# Fitting a nanobody to a bacterial acetyltransferase

The site on this target, [ribosomal protein bS18]-alanine N-acetyltransferase from Alteromonadaceae, mixes aromatic and aliphatic side chains with charges of both signs. A binder has to cover the greasy patches without leaving polar groups buried and unpaired. All structures and changes in binding described here are computed, and none is confirmed by measurement.

Target sequence: MHIQLVSDTSCKRALAQAHGIHEASQFKPWSFATFADCTTAPYFGALAIKDDQVVGYALVLEVVDEATLMDIAVDKRCRQEGIGRALVEYVKQHAQHNKMTSMWLEVRASNIGAINLYEHTGFEHIEVRKGYYQTANGKEDAQIMKASL

Starting nanobody: EVQLQASGGGLVQAGGSLRLSCAASGRTVFIYITAWFRQAPGKEREFVTAIDAAGTRTSYTDSVKGRFTISRDNAKNTVYLEMNSLKPEDTAVYYCATSRGFNWDLAGEEDFYDYWGQGTQVTVSS

The predicted pose of the binder on its target:
């Protein structure tokens, strides 16, 4: 398994595979066009590749000196293999090289696995936003987290 | 949290121009889409235009296409609306709004936006 930055030479098939993971992970998924736009400046995308297949991705926005981890997902068949951690570490290092001083994220309060991952990769809790996420049964809180880079 | 200050409104004759500003302050890192809406007297608030965080995607309601231009300056956390060839029917309170959601497919929907400015009055006289 290796991680690569989305670039001009990245094939549309790889982006389509990443978008497929996004669609499987989201209650209201983004269109492919919107997803692909998040891989070009001032955004960047990272793809996790295993056996020539995209098994995960991360999308980051960089504005001035602050980065935001906008979206991250791992193929459910490949979870608990350290892919999520590798993606987070990669995008933190890339943002740091681009002179970002912090990385922010929002995560569903019920997503304990992701919160644990972020805590172990240097993210700290900042605040809770009540009722931010839409669910099938109403609304769910968002946890705001920040890492220094 | 996020505070939006809309400014630049005023009285102008038909055919004239105005430039509106929407300055964001507070925790602006999660502002992905910014839009202008307007509300004329006695009417419902309506979508005018939107811009994404990158400034690469824009959308306009049909009645303003070719006359209005949305832009952004991320170093100043400010979105601009350049309004040209103004018509009396453009008279309204103009509100800027921001969303923490990134789904561009929803950019025209009022309920998509989380934070709203107080509005700025634009009056176009005939």
């Amino acid at each position: 398994m290796h991680i690569q930055l989305v670039s001009d030479t990245s094939c549309k098939r790889a982006l389509a595979q990443a978008h497929g993971i996004h669609e499987a992970s989201q209650f209201k998924p983004w269109s492919f066009a919107t997803f692909a736009d998040c891989t070009t400046a001032p955004y960047f995308g990272a793809l996790a590749i295993k056996d020539d297949q995209v098994v995960g991705y991360a999308l980051v926005l960089e504005v001035v000196d602050e980065a935001t981890l906008m979206d991250i997902a791992v193929d459910k068949r490949c979870r608990q293999e350290g892919i999520g951690r590798a993606l987070v570490e990669y995008v933190k290092q890339h943002a740091q090289h681009n002179k970002m001083t912090s990385m922010w994220l929002e995560v569903r309060a019920s997503n304990i696995g992701a919160i644990n991952l972020y805590e172990h990769t240097g993210f700290e809790h900042i605040e809770v936003r009540k009722g931010y996420y839409q669910t099938a049964n109403g609304k769910e809180d968002a946890q705001i987290m920040k890492a220094s880079l | 949290e996020v505070q939006l200050q809309a400014s630049g409104g005023g009285l102008v004759q038909a055919g004239g121009s105005l430039r509106l500003s929407c300055a964001a302050s507070g925790r602006t890192v999660f502002i992905y889409i910014t839009a202008w809406f307007r509300q004329a007297p006695g009417k419902e608030r309506e979508f005018v235009t939107a811009i994404d965080a990158a400034g690469t995607r824009t959308s306009y309601t049909d009645s303003v296409k070719g006359r209005f231009t949305i832009s952004r300056d991320n170093a100043k956390n400010t979105v601009y609306l350049e309004m040209n060839s103004l018509k009396p029917e453009d008279t309204a309170v103009y509100y800027c709004a921001t969303s923490r959601g990134f789904n561009w497919d929803l950019a025209g929907e009022e309920d998509f936006y989380d934070y709203w400015g107080q509005g700025t009055q634009v009056t176009v006289s005939s």

Numbering runs sequentially along each chain, without an antibody numbering scheme. Mutations are always in the binder, and each candidate is built from and compared with the incumbent, the best design so far.

## 1. Positions 29, 32 and 102

The candidate changes V to A at position 29, Y to R at 32 and F to V at 102. In CDR1, V29 contacts target E66, T68 and W104, and Y32 covers target L61, T68 and M70. In CDR3, F102 rests on target W30, C38 and M70.

With these mutations, the binder is expected to bind about as well as before, so the incumbent stays. On the target, A29 loses E66, R32 loses T68, and V102 trades M70 for T34. Small gains and losses may cancel.

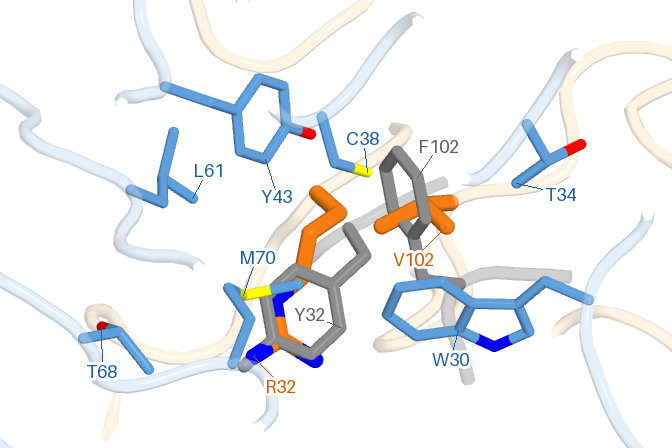
F to V at 102 and Y to R at 32 near target W30, C38 and M70, with old side chains gray, new ones orange and target residues blue. These views use one predicted model apiece and draw its polar contacts as dashes; only those that persist from model to model count as bonds in the text.

## 2. Position 102

The mutation is F to Y at position 102, where the ring touches target W30, C38 and M70.

The predicted association becomes far stronger, and this candidate becomes the incumbent. Y102 keeps those partners, adds target T34 and hydrogen-bonds through its backbone to target W30. Binder D52 also gains a hydrogen bond to target Y43. Tyrosine seems to seat the loop better, though no bond from its hydroxyl is evident.

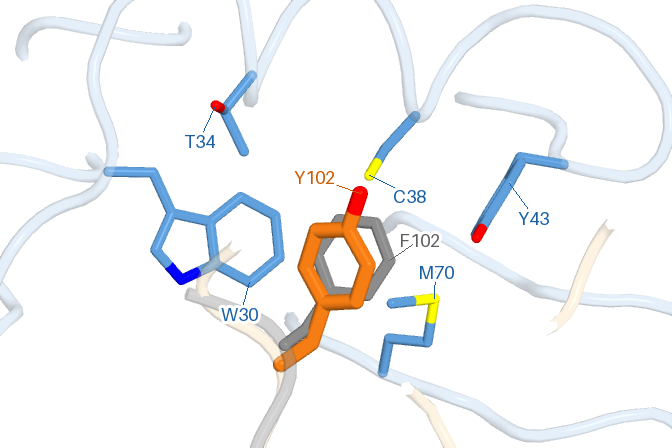
F to Y at 102 beside target W30, T34, C38 and M70.

## 3. Positions 29, 32 and 102

Here V goes to R at position 29, Y to F at 32 and Y to H at 102. V29 touches target W104, Y32 covers target L61, T68 and M70, and Y102 spans target W30, T34, C38 and M70.

These mutations make a poorer predicted binder and are dropped. R29 gains a salt bridge to target E66 and F32 keeps its partners, but H102 loses target T34, C38 and the backbone bond. The smaller, more polar ring is the likeliest cause.

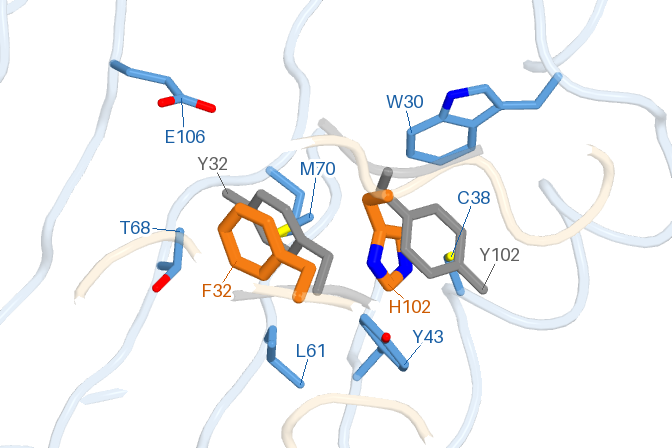
Y to H at 102 and Y to F at 32 near target W30, L61 and M70.

## 4. Positions 53, 102 and 103

This candidate has A to L at position 53, Y to H at 102 and N to D at 103. A53, in CDR2, only grazes target Y43, L61 and V63, while Y102 and N103 both lean on target W30.

It is predicted to bind far worse and is discarded. L53 settles against target L61 and V63, but H102 again loses reach and D103 has no stable partner. The CDR3 losses probably outweigh the added packing.

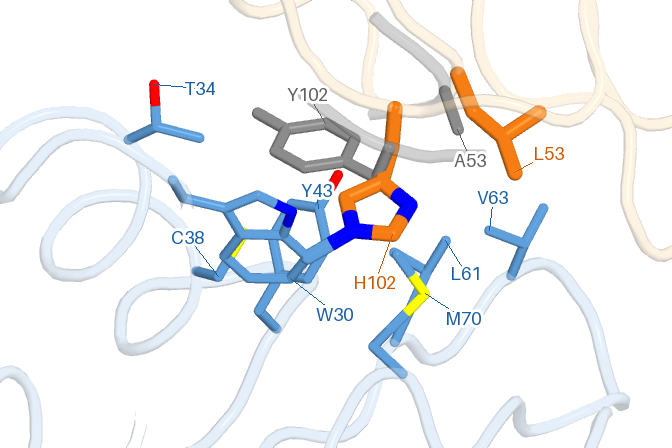
Y to H at 102 and A to L at 53 near target W30, L61 and V63.

## 5. Position 32

The mutation is Y to F at position 32, whose ring covers target L61, T68 and M70.

The modelled association is essentially unchanged, and the incumbent stays. F32 keeps target L61 and T68 but loses M70. The hydroxyl appears to contribute little in this setting.

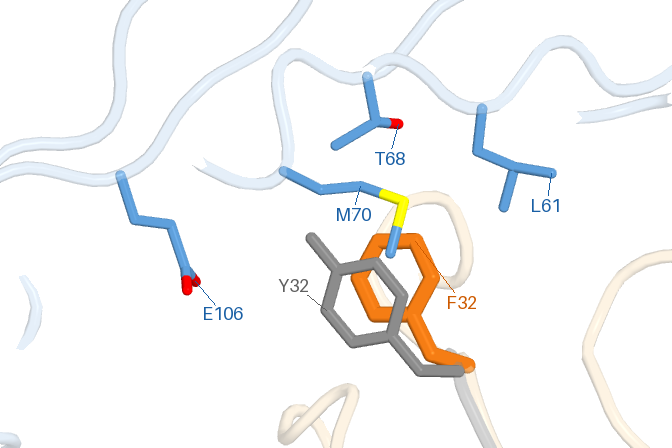
Y to F at 32 beside target L61, T68 and M70.

## 6. Positions 29, 30 and 105

The changes are V to I at position 29, F to L at 30 and D to T at 105. V29 touches target W104, and F30 nestles among target T68, W104, L105, E106 and I144. D105, in CDR3, hydrogen-bonds to target S31 and T34.

The result is a far poorer predicted binder, which is rejected. It has no reliable modelled position on the target, so new contacts cannot be read. Losing either the ring or the carboxylate could be responsible.

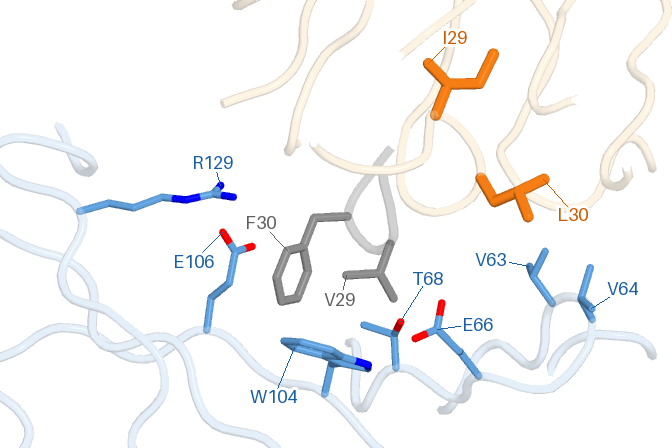
F to L at 30 and V to I at 29, overlaid on the earlier design's pose near target T68, W104 and E106.

## 7. Positions 32, 100 and 102

Now Y goes to R at position 32, R to Y at 100 and Y to M at 102. Y32 covers target L61, T68 and M70. R100, in CDR3, lies against target Y132 and bonds to its backbone, and Y102 occupies the target's W30 patch.

This candidate is expected to bind far worse and is set aside. R32 loses target L61, while Y100 touches target R129 and Y132 without the hydrogen bond. M102 reaches only target W30 and M70, suggesting that a flexible hydrophobic chain cannot replace the ring.

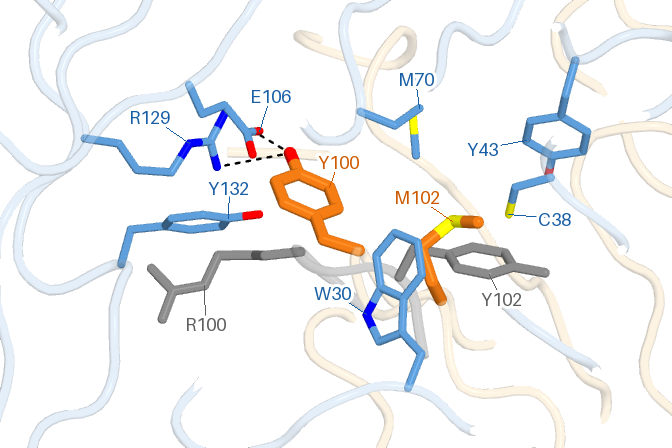
Y to M at 102 and R to Y at 100 near target W30, M70 and Y132.

## 8. Positions 100, 102 and 103

The mutations are R to H at position 100, Y to N at 102 and N to D at 103. R100 bonds to target Y132, and the other two contact target W30.

The predicted association weakens, so the incumbent holds. H100 loses the hydrogen bond, N102 loses target T34 and C38, and D103 only brushes the surface. Binder D105 also loses its bond to the backbone of target S31, suggesting a loosened CDR3.

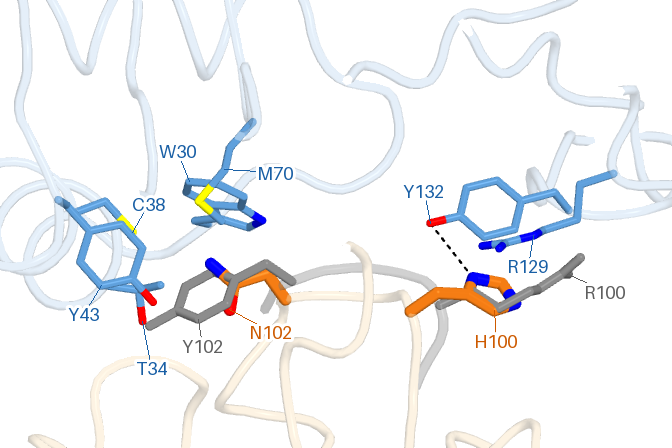
Y to N at 102 and R to H at 100 near target W30, M70 and Y132.

## 9. Positions 32 and 105

This candidate pairs Y to T at position 32 with D to N at 105. Y32 covers target L61, T68 and M70, and D105 bonds to target S31 and T34.

The pair makes a far worse predicted binder, with no dependable docked arrangement, and is dropped. Both replacements of D105 coincide with this behavior, so its charge may matter, but neither is tested alone.

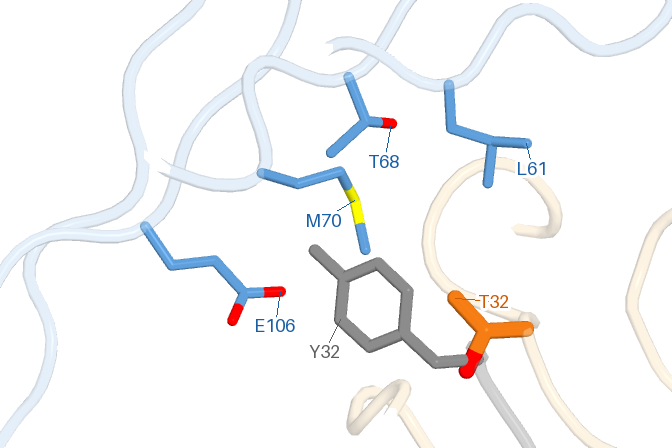
Y to T at 32 near target L61, T68 and M70.

## 10. Positions 54 and 106

The changes are A to G at position 54 and L to Y at 106. A54, in CDR2, sits against target P42 and Y43, while L106, in CDR3, has no lasting target contact.

This candidate is predicted to bind better and becomes the incumbent. G54 only skims its former partners, and Y106 lightly touches target K28. These contacts do not explain the gain, and neither mutation can take sole credit.

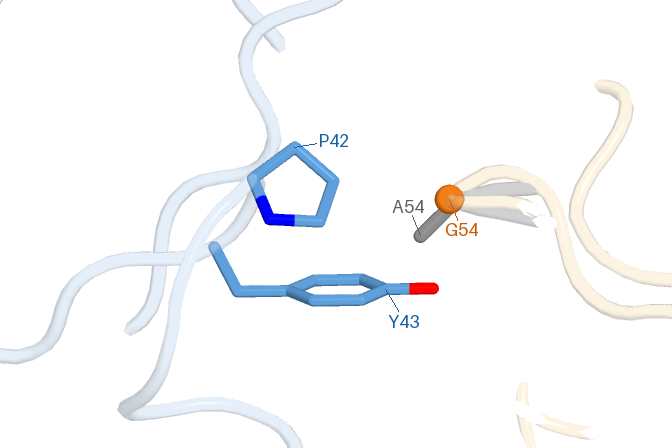
A to G at 54 beside target P42 and Y43.

## 11. Position 100

The mutation is R to T at position 100. In this incumbent, R100 forms a salt bridge with target E106 and lies against target Y132 and the like-charged R129.

The computed association weakens, and arginine stays. T100 hydrogen-bonds to target Y132, but the salt bridge is gone, as is the backbone bond from binder Y102 to target W30. Arginine's reach and charge seem worth the nearby repulsion.

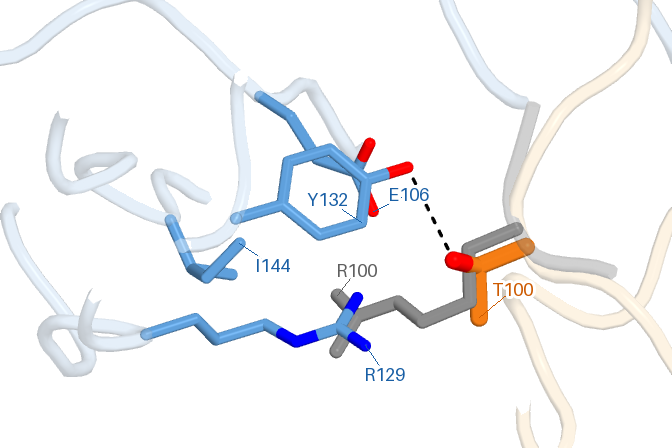
R to T at 100 among target E106, R129 and Y132.

## 12. Positions 29, 54 and 115

Here V goes to T at position 29, G to T at 54 and Y to F at 115. V29 contacts target E66, T68 and W104. G54 skims target P42 and Y43, and Y115, in CDR3, grazes target R129.

These make a far poorer predicted binder and are not kept. T29 retains only target W104, T54 presses on target P42, and F115 loses contact. Binder D52, R57 and N74 also lose interactions, so the branched threonine at 54 may displace CDR2.

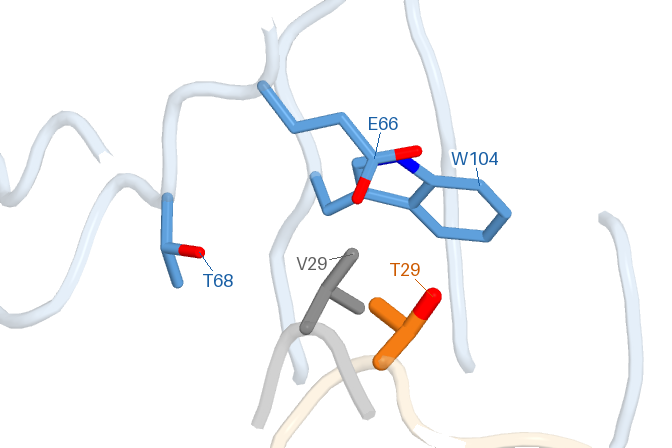
V to T at 29 beside target E66, T68 and W104.

## 13. Positions 53, 100 and 102

The candidate has A to K at position 53, R to T at 100 and Y to D at 102. A53 touches target L61, R100 pairs with target E106, and Y102 fills the target's W30 patch.

It is predicted to bind worse and is rejected. K53 adds target V63, but T100 lacks the salt bridge, and D102 loses target T34 and C38 despite bonding to W30. Threonine at 100 is already unfavorable alone, so lysine need not be at fault.

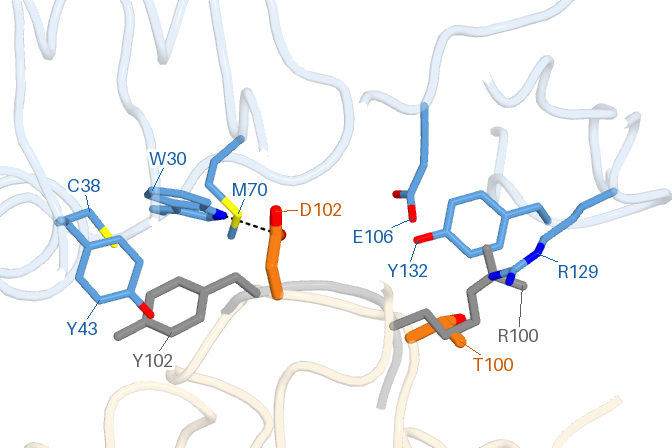
Y to D at 102 and R to T at 100 near target W30, E106 and Y132.

## 14. Positions 56, 100 and 102

The mutations are T to V at position 56, R to D at 100 and Y to Q at 102. T56, in CDR2, brushes target A41. R100 pairs with target E106, and Y102 spans target W30, T34, C38 and M70.

The predicted association weakens greatly, and the incumbent remains. V56 stays peripheral, D100 pairs with target R129 instead, and Q102 bonds to the backbone of target M70 but loses T34 and C38. The new polar links apparently cannot repay what is lost.

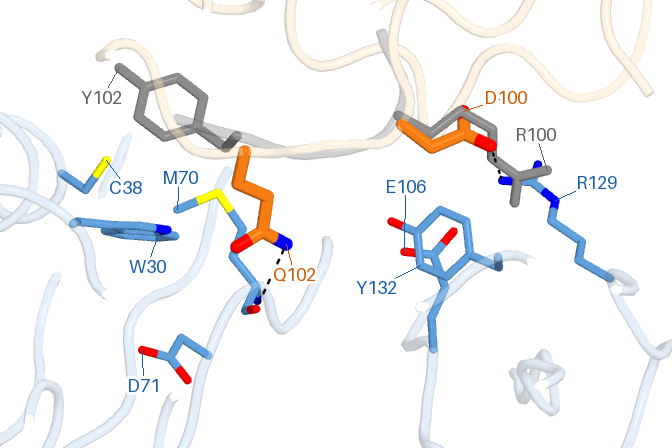
Y to Q at 102 and R to D at 100 near target W30, M70 and R129.

## 15. Positions 29, 101 and 112

Now V goes to R at position 29, G to E at 101 and F to E at 112. V29 contacts target E66, T68 and W104, while the two CDR3 residues have no steady partners.

These mutations make a better predicted binder, the new incumbent. R29 forms a salt bridge with target E66 while still touching W104, and E112 forms one with target K28. E101 stays unengaged. Charge pairing plausibly helps, although the contributions cannot be separated.

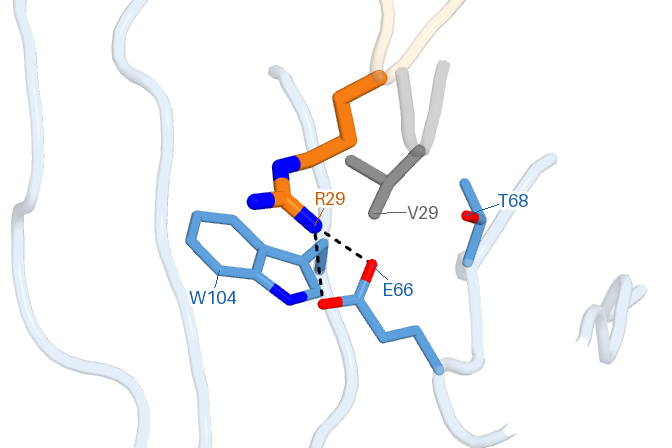
V to R at 29 beside target E66, T68 and W104.

## 16. Positions 52, 53 and 57

Three CDR2 mutations come together: D to N at position 52, A to K at 53 and R to L at 57. D52 bonds to target Y43, A53 grazes target Y43, L61 and V63, and R57 forms a salt bridge with target D37.

This candidate is expected to bind better and takes over as incumbent. N52 bonds to target D37 and Y43, K53 lies along target L61 and V63, and L57 rests against target D37. Binder T56 gains a bond to target D37, and binder Y32 one to target E106. Removing a negative charge near that aspartate may allow hydrogen bonds that outweigh the lost salt bridge.

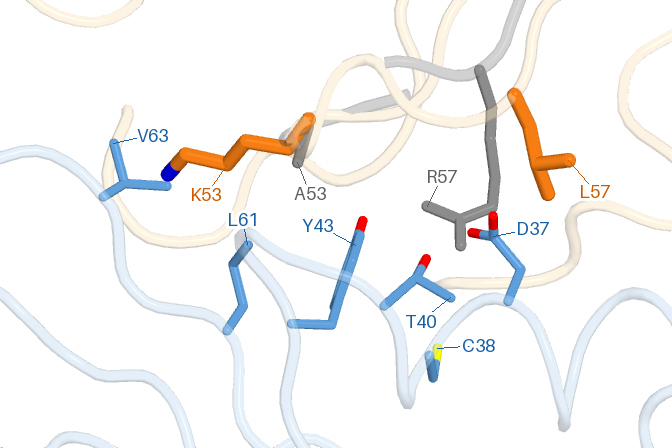
R to L at 57 and A to K at 53 near target D37, L61 and V63.

## What this target wants

The best design is candidate 16, which also carries the mutations of candidates 2, 10 and 15. It is predicted to bind far better than the start, with a confidently modelled interface.

Final nanobody: EVQLQASGGGLVQAGGSLRLSCAASGRTRFIYITAWFRQAPGKEREFVTAINKGGTLTSYTDSVKGRFTISRDNAKNTVYLEMNSLKPEDTAVYYCATSREYNWDYAGEEDEYDYWGQGTQVTVSS

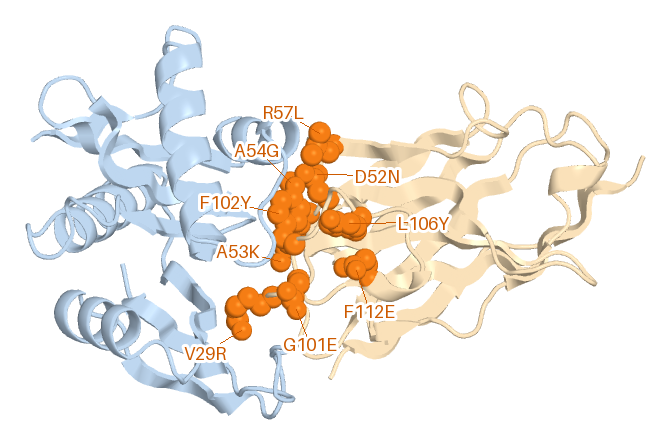
The whole final complex, with the target pale blue, the binder pale orange and side chains that differ from the start as orange spheres.

Most clearly, the predictions favor tyrosine at binder position 102, spanning target W30, T34, C38 and M70, and arginine at 100 beside target Y132. Each is supported by a single mutation. They also favor keeping binder F30 against target W104 and I144, and binder D105 bonded to target S31 and T34, though that evidence comes from combined mutations. At binder position 32, either tyrosine or phenylalanine serves in the one direct comparison.

Around this core, the favored designs pair binder R29 with target E66 and binder E112 with target K28. In CDR2 they use neutral hydrogen-bonding groups at 52 and 56 for target D37, a long side chain at 53 over target L61 and V63, and glycine at 54.

The predictions argue against giving up the tyrosine at 102, shortening the arginine at 100 and, less certainly, neutralizing 105 or crowding 54. A new salt bridge does not rescue any candidate here that also loses that tyrosine.